The target was the DUF1499 domain-containing protein from Alteromonadales.

Target sequence: MTVKREIAESFEIPVQEISGYIKTILSEKKRFYSYTQITQITEDCFDTVIKPIGWPLILSTKMTITFYKNEELTEVLVRTTSKKMVFHDLFNMYNGYINNFLGRLRSYS

Starting minibinder sequence: DYIERFSREFQRLSRRLRREGVSRREATRAFSAFRRRMYRFARRNIKSKKDRKDFKFFADFLHYFGVENYLYGPNQ

Backbone model:
Amino acid sequence: MTVKREIAESFEIPVQEISGYIKTILSEKKRFYSYTQITQITEDCFDTVIKPIGWPLILSTKMTITFYKNEELTEVLVRTTSKKMVFHDLFNMYNGYINNFLGRLRSYS
Amino acid sequence: DYIERFSREFQRLSRRLRREGVSRREATRAFSAFRRRMYRFARRNIKSKKDRKDFKFFADFLHYFGVENYLYGPNQ
Repeated sequence: MTVKREIAESFEIPVQEISGYIKTILSEKKRFYSYTQITQITEDCFDTVIKPIGWPLILSTKMTITFYKNEELTEVLVRTTSKKMVFHDLFNMYNGYINNFLGRLRSYS
Repeated sequence: DYIERFSREFQRLSRRLRREGVSRREATRAFSAFRRRMYRFARRNIKSKKDRKDFKFFADFLHYFGVENYLYGPNQ
């Protein structure tokens, strides 16, 4: 009864800089959803809740961002978890959240 | 039900546009046309004023989500 999605991507962003870029992305106001409850669990892991604005049929989604240095690259793993299956991925919403985040992060490299 | 139907149609539209590699302008036009079709459906088929409002909000959400993810999708 849990929908889980995850995508990993490598970046040419120094590991010491990527945390700041992640904070900037999570701070941006979006029209139809927002990142809430932003917590940096460890120096290399962020947790947040994606909260849709204004539509009761779309539930909140937990998103976890983990990163670490791998040689000359920074590996970033983004995972979403949601409590409902029936509605959740009919239009690939959860991968969409991940890809939007990764696409914005990509703009810093 | 019609929410599921439009959700699946939206996914198919999104995949087709990305597969064909159309421009952002062309993709936005396609998502706008899809939203207009959803609005027309609501006007003709959804009797409840509350349900029409909720469905029109869903249409606006899909439009925003489609355009945003076309900009930032996996091929960016």

All structures and binding outcomes described here were computed, and none was measured.

The first round made the substitution E4D, which was predicted to bind worse than the starting design. Glu4, in the binder's first helix, had only grazed target Leu90. Aspartate keeps the charge on a shorter side chain, yet the variant could not be placed reliably on the target, a result that so faint a contact did not explain.

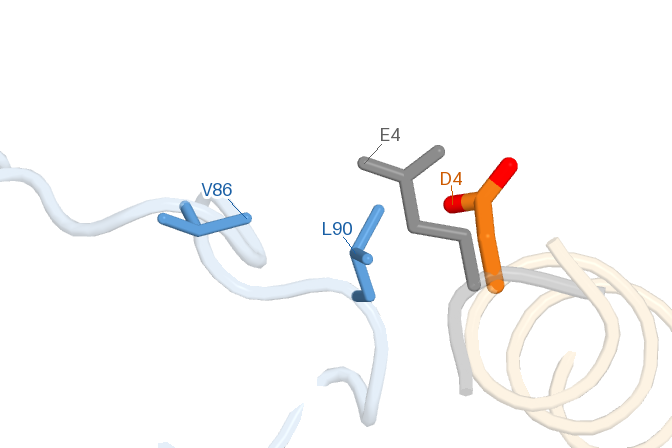
E4D near target Val86 and Leu90, with the old side chain in gray, the new one in orange and target residues in blue. Only one of the repeated predictions is pictured each time, with dashes for its possible hydrogen bonds; a bond that most other predictions lack is treated as absent in the text.

Round 2 combined I3L/Q11N/D54S and was far superior by the score, becoming the baseline. In the first helix, Leu3 brushed target Phe91 where isoleucine had brushed target Leu57, and the shorter Asn11 kept Phe91 but released Asn92. Ser54, in the third helix, removed a charge at the edge of target Trp55. Binder Phe61 and Phe65 left Phe91, while binder Phe6 packed against it and Ser7 hydrogen-bonded to its backbone. This reorganization may have underlain the gain, though no single substitution could be credited.

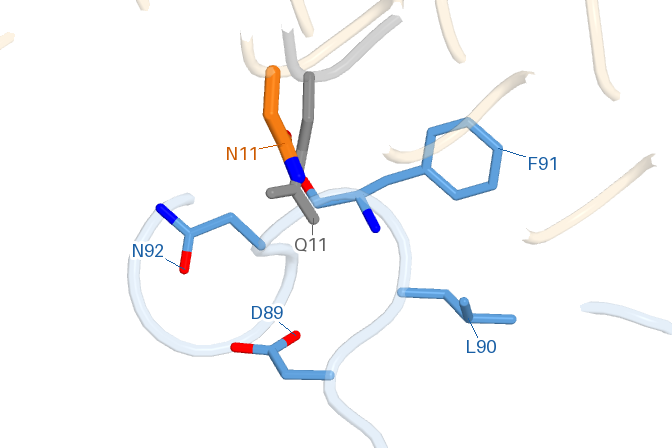
Q11N beside target Asp89, Leu90, Phe91 and Asn92.

S7Y/F57I, in round 3, was predicted to bind far worse and yielded no dependable complex. Binder Ser7 had sat against target Leu90 and Phe91, close enough to bond to the backbone, where a tyrosine ring might not fit. Binder Phe57 had lain against target Phe32 and Trp55, aromatic partners to which isoleucine offers no flat face. Either change could have been responsible.

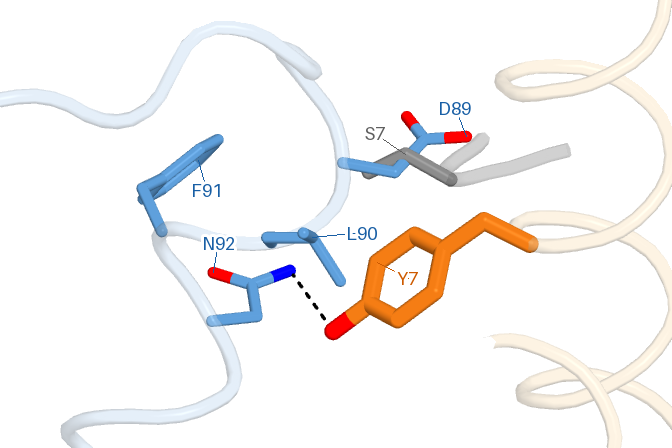
S7Y with target residues Asp89 through Asn92.

Round 4 introduced S14K, which was predicted to bind better and was carried forward. Ser14, in the binder's first helix, had made no lasting contact, whereas the longer lysine just reached target Phe91 and Asn92. Farther away, binder Glu68 gained a hydrogen bond to target Tyr33 and packed against Tyr33 and Asn100, while binder Asn69 stopped packing on target Gly96. The benefit may therefore have come partly from a shift in how the binder sat.

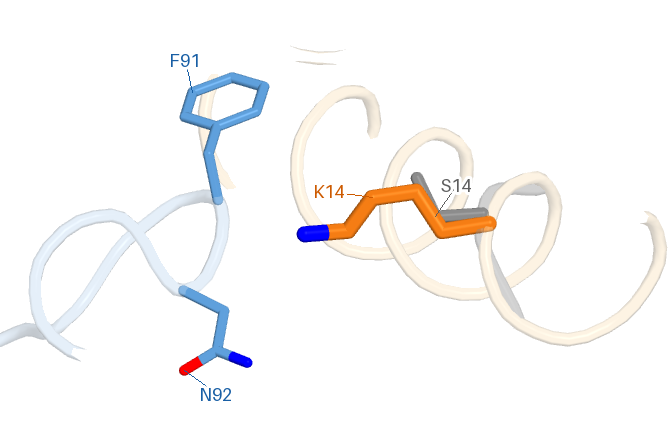
S14K next to target Phe91 and Asn92.

In round 5, S7P/D60Y/Y72P/P74D proved far inferior by the score, and its placement was uncertain. Proline lacks the amide hydrogen that a helix needs, and here it replaced both binder Ser7, the partner of the target's Phe91 backbone, and binder Tyr72, which had covered target Asn100, Gly103 and Arg104. The binder's Asp60 against target Phe32 and Pro74 against target Asn99 changed too, so helix disruption was only one plausible cause.

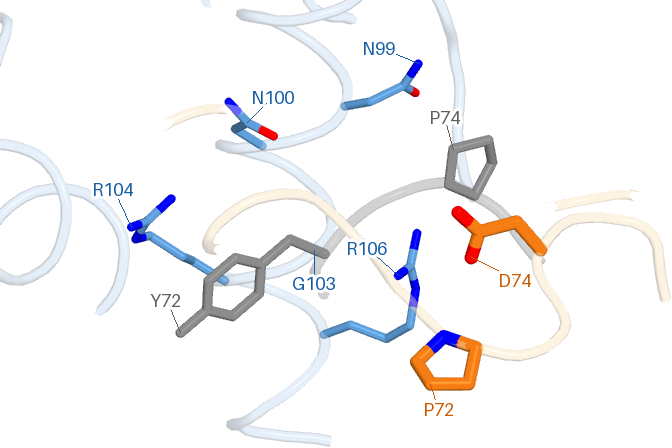
Y72P and P74D laid onto the earlier design's pose, near target Asn99, Asn100, Gly103, Arg104 and Arg106.

The sixth round, S54T/E68L, was also predicted to bind far worse, with no credible binding arrangement. Binder Ser54 had hardly met target Trp55, but binder Glu68 had hydrogen-bonded to target Tyr33 and Asn100 and formed a salt bridge with Arg104. Leucine can do neither, making it the likelier cause, although it was not tested alone.

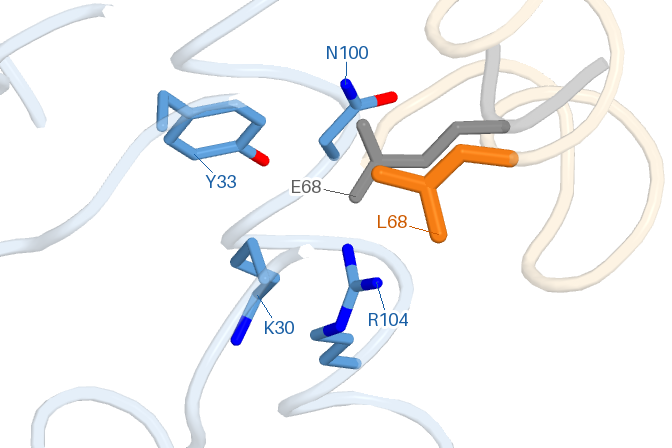
E68L laid onto the earlier design's pose, among target Lys30, Tyr33, Asn100 and Arg104.

Round 7 tested E68N/Y72D, which fell far below the baseline by the score and lacked a reliable pose. Asparagine at binder position 68 is polar, but too short and uncharged to reproduce the salt bridge to target Arg104. Aspartate at 72 put a charge nearby, yet gave up the broad ring that had rested on the target helix around Gly103. Their effects could not be separated.

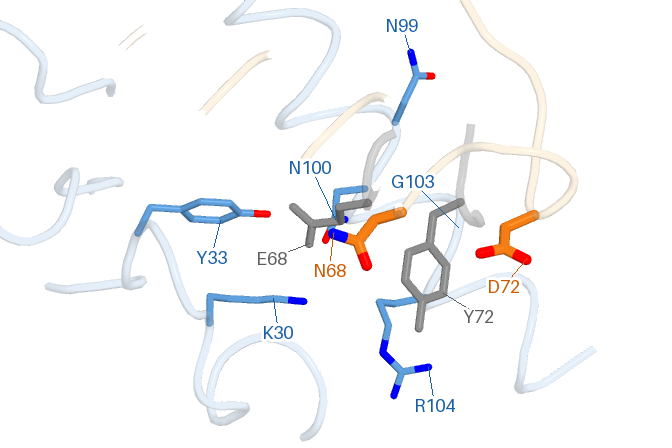
E68N and Y72D facing target Tyr33, Asn100, Gly103 and Arg104.

For L3P/F58Y, in round 8, the prediction was far worse binding, again without a trustworthy complex. Binder Leu3 had only skimmed target Leu90 and Phe91, though proline could have disturbed the start of its helix. Binder Phe58 had nestled among target Trp55, Ile58 and Phe91, a hydrophobic patch where an added hydroxyl might find no partner.

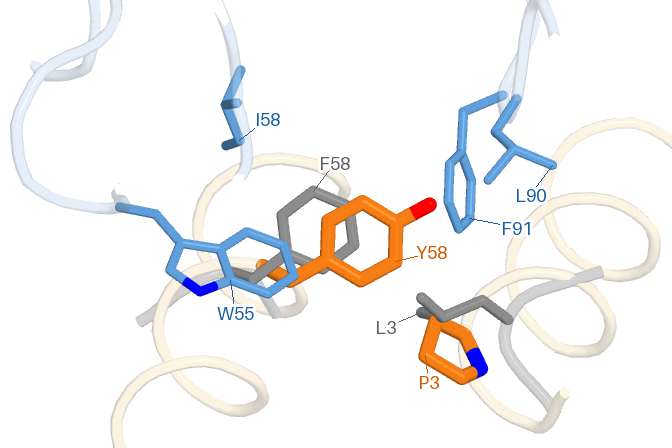
F58Y and L3P laid onto the earlier design's pose, with target Trp55, Ile58, Leu90 and Phe91.

Y64E, made alone in round 9, was inferior by the score. Tyr64, in the binder's third helix, had spanned target Arg31, Phe32 and Tyr33, but glutamate retained only Phe32. Binder Glu68 also lost its hold on Tyr33 and its packing against target Arg104. In this background the ring appeared to support a cluster of contacts, and new packing by binder Glu4 and Phe61 did not compensate.

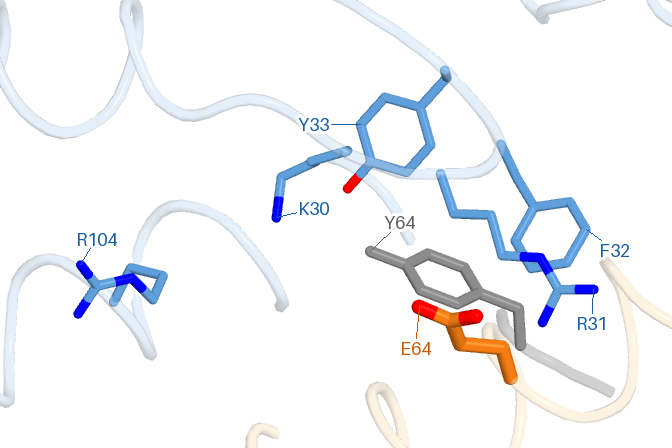
Y64E alongside target Arg31, Phe32, Tyr33 and Arg104.

Round 10 made F55L, and the design was predicted to bind worse. Neither side chain at this position in the binder's third helix touched the target consistently, so the contacts offered no explanation. An effect on the binder's own packing was possible.

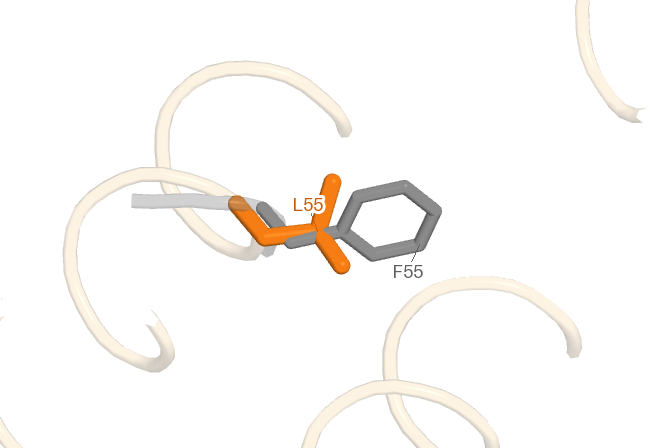
F55L, with no target residue close enough to be drawn.

L62T/N69L/N75D followed in round 11 and was far inferior by the score, leaving the binder's position unresolved. Binder Leu62 had packed against target Phe91, and threonine is smaller, more polar and less suited to a helix. Leucine at 69 could not keep the asparagine's hydrogen bond to target Asn100. Both losses were plausible causes, whereas Asn75, in the binder's tail, had scarcely reached target Arg106.

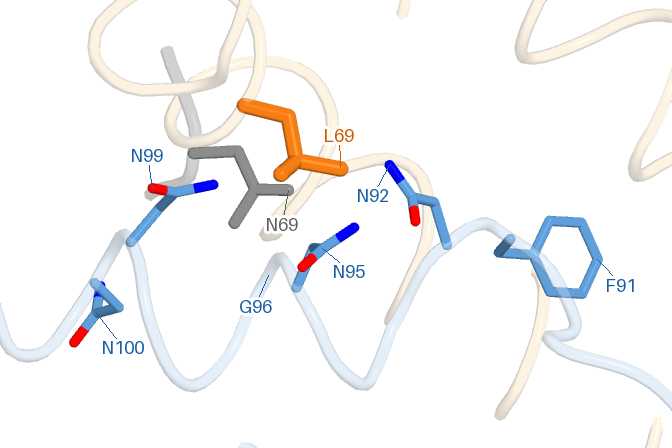
N69L near target Asn95, Gly96, Asn99 and Asn100.

Round 12 paired Y64E/F65L, a combination predicted to bind far worse. Binder Glu64 again kept only target Phe32, and binder Glu68 lost packing on target Tyr33 and Asn100. Leu65 stayed against target Met93 and Gly96 but no longer reached Tyr97, which binder Phe61 now touched. Because the drop exceeded that of Y64E alone, the larger aromatic side chain at 65 probably mattered.

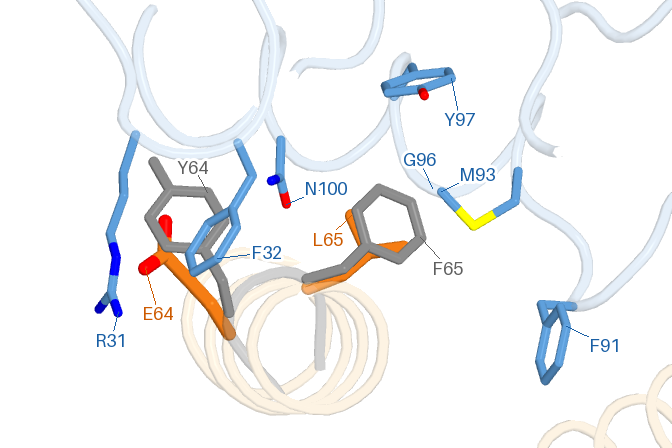
F65L and Y64E with target Arg31, Phe32, Met93, Gly96 and Tyr97.

In round 13, Y64R/N69L/Y72L was far inferior to the baseline by the score and gave no convincing pose. Arginine at binder position 64 brought a like charge toward target Arg31, Leu69 gave up the hydrogen bond to target Asn100, and Leu72 replaced the ring lying across Asn100, Gly103 and Arg104. The result could not be assigned to any one of them.

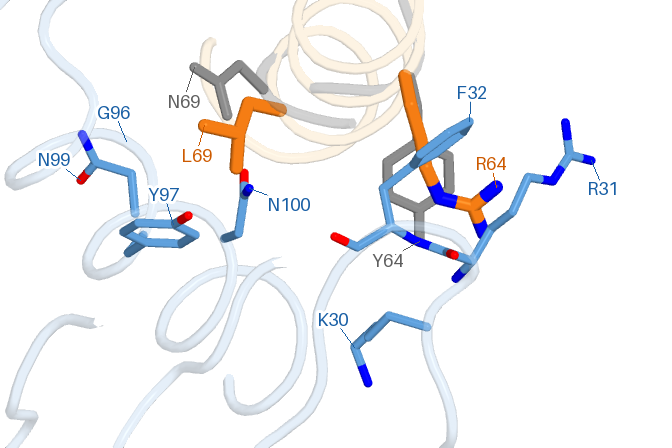
Y64R and N69L laid onto the earlier design's pose, near target Arg31, Phe32, Gly96 and Asn100.

The single substitution P74W, in round 14, was predicted to bind far worse. Pro74, in the loop after the binder's third helix, had rested on target Asn99, while tryptophan settled on Gly96. Binder Lys14 and Tyr72 gained hydrogen bonds, but Tyr64 lost target Arg31 and Tyr33, and Glu68 lost its bond to Tyr33. The compact, rigid proline may have held the tail in a more suitable position.

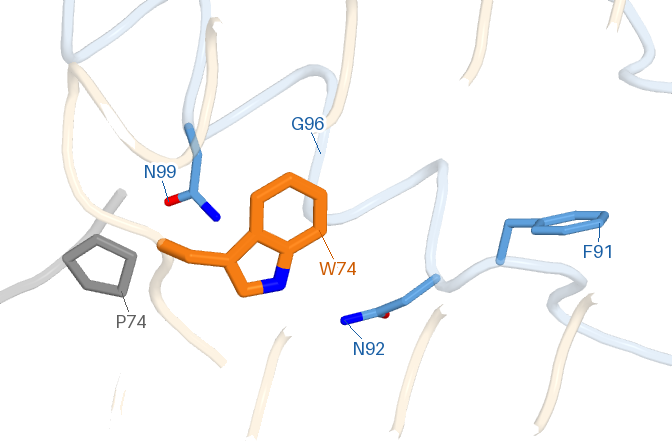
P74W with the old binder laid onto the new pose, near target Phe91, Asn92, Gly96 and Asn99.

Round 15 brought F10Y/N45H/K50R/Y72L, which was superior by the score and became the baseline. Binder Tyr10 packed on target Phe91 as phenylalanine had, and positions 45 and 50 remained without steady contacts. Leu72 kept target Gly103, gave up packing on Asn100 and Arg104, and hydrogen-bonded through its backbone to Arg106. Binder Lys14 bonded to the Phe91 backbone, and Phe61 and Phe65 took over target Tyr33 from Tyr64 and Glu68. Tyr64 also left target Arg31. The gain could be credited only to the set.

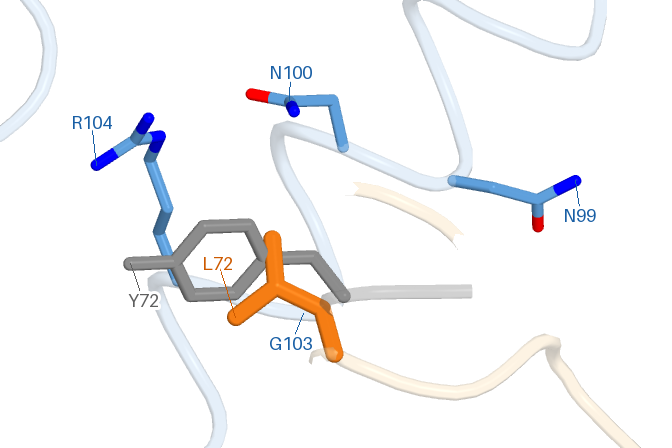
Y72L against target Asn99, Asn100, Gly103 and Arg104.

R5D/Y64E, in round 16, was predicted to bind better and was retained. Binder position 5 had no steady contact before or after, although its neighbor Glu4 gained a hydrogen bond to target His88. Unlike in round 9, binder Tyr64 had been packing only on target Phe32, which glutamate preserved. The ring had probably become dispensable, though the gain itself might have come from Asp5.

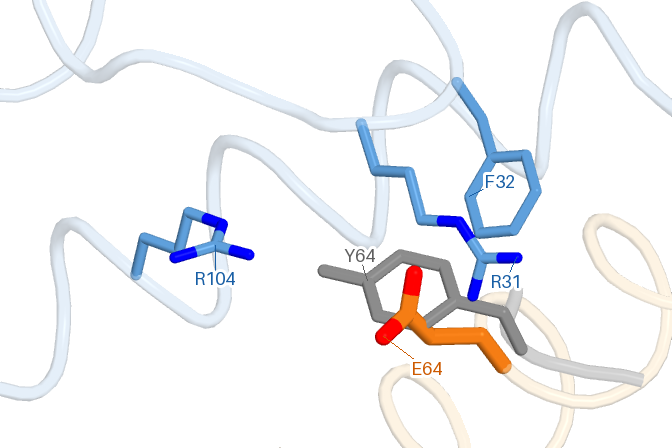
Y64E beside target Arg31, Phe32 and Arg104.

Round 17 applied the reversion L72Y, which was far inferior by the score. Tyrosine kept target Gly103 and the backbone bond to Arg106, but lost the packing on Asn100 that leucine had by then established. The binder's Glu68 salt bridge to target Arg104 and Glu4 bond to target His88 also disappeared. Tyrosine had been tolerated earlier, but in this background the smaller leucine seemed to seat the helix better.

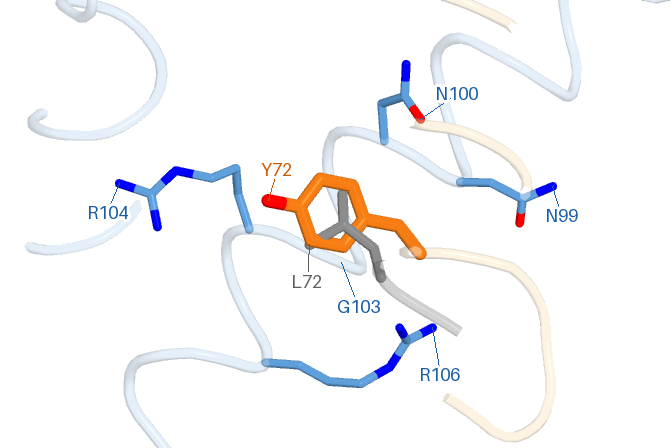
L72Y near target Asn100, Gly103, Arg104 and Arg106.

With F6T, in round 18, the design was predicted to bind far worse. Threonine in the binder's first helix still touched target Phe91, and binder Leu3 moved in against Leu90 and Phe91. However, the bonds from binder Glu4 to target His88 and from Glu68 to Arg104 were lost. A small, branched side chain probably could not replace the ring's hydrophobic surface or its support of the helix.

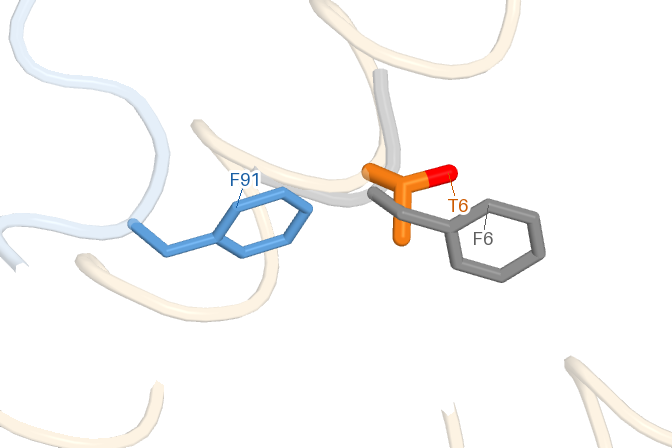
F6T next to target Phe91.

Round 19 combined L3R/F58L/E64R and was far inferior by the score. Binder Arg3 remained marginal to target Leu90 and Phe91, and Arg64 still packed on target Phe32, now with a positive charge near Arg31. Leu58 kept target Trp55 and Phe91 but fell short of Ile58, and binder Glu4 lost its bond to target His88. Poorer filling of the patch and unfavorable charge were both possible causes.

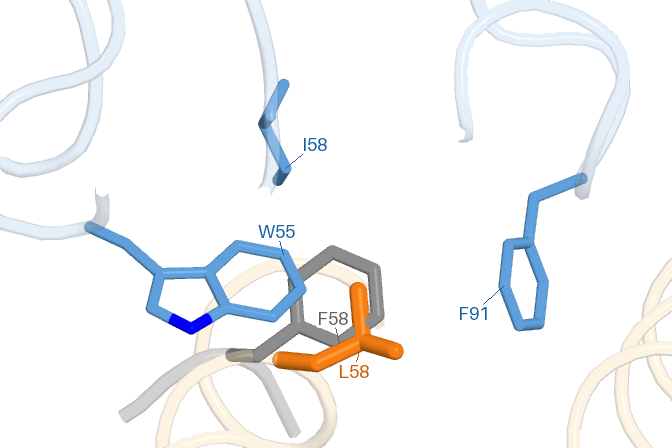
F58L among target Trp55, Ile58 and Phe91.

The best design was therefore that of round 16, carrying I3L/R5D/F10Y/Q11N/S14K/N45H/K50R/D54S/Y64E/Y72L. It had a confidently modelled interface and was predicted to bind far better than the starting design.

Final sequence: DYLEDFSREYNRLKRRLRREGVSRREATRAFSAFRRRMYRFARRHIKSKRDRKSFKFFADFLHEFGVENYLLGPNQ

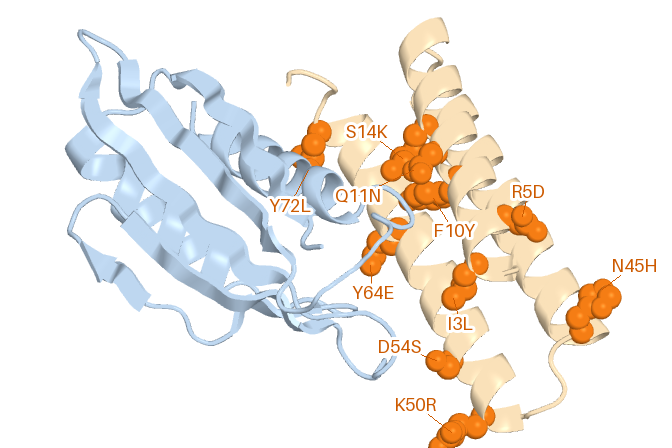
The final complex, with the target in pale blue, the binder in pale orange and side chains that differ from the start as orange spheres.

The predictions favored a binder that enclosed target Phe91 between two helices. Binder Phe6, Tyr10, Asn11, Phe58 and Leu62 surrounded that residue, while the small Ser7 and long Lys14 bonded to its backbone and Glu4 reached target His88. Along the third helix, phenylalanines at 57, 58, 61 and 65 covered a largely hydrophobic surface formed by target Phe32, Tyr33, Trp55, Ile58, Met93 and Tyr97. Single substitutions supported the rings at binder positions 6 and 55, the latter without a steady target contact, whereas the evidence for 57, 58 and 65 came from combinations.

Toward the end of that helix, the predictions favored polar partners: binder Glu68 for target Asn100 and Arg104, and Asn69 for Asn100 and the Gly96 backbone. Leucine at binder position 72 was preferred over target Gly103 in the final background, and proline was preferred to tryptophan at 74. Position 64 depended on context, with tyrosine favored while it spanned target Arg31 to Tyr33 and glutamate acceptable afterward. The changes to avoid, several seen only in combination, were shrinking the aromatic core, shortening Glu4, adding bulk at 7, placing proline in the helices, putting arginine at 64, and removing the charge at 68 or the hydrogen bonding at 69.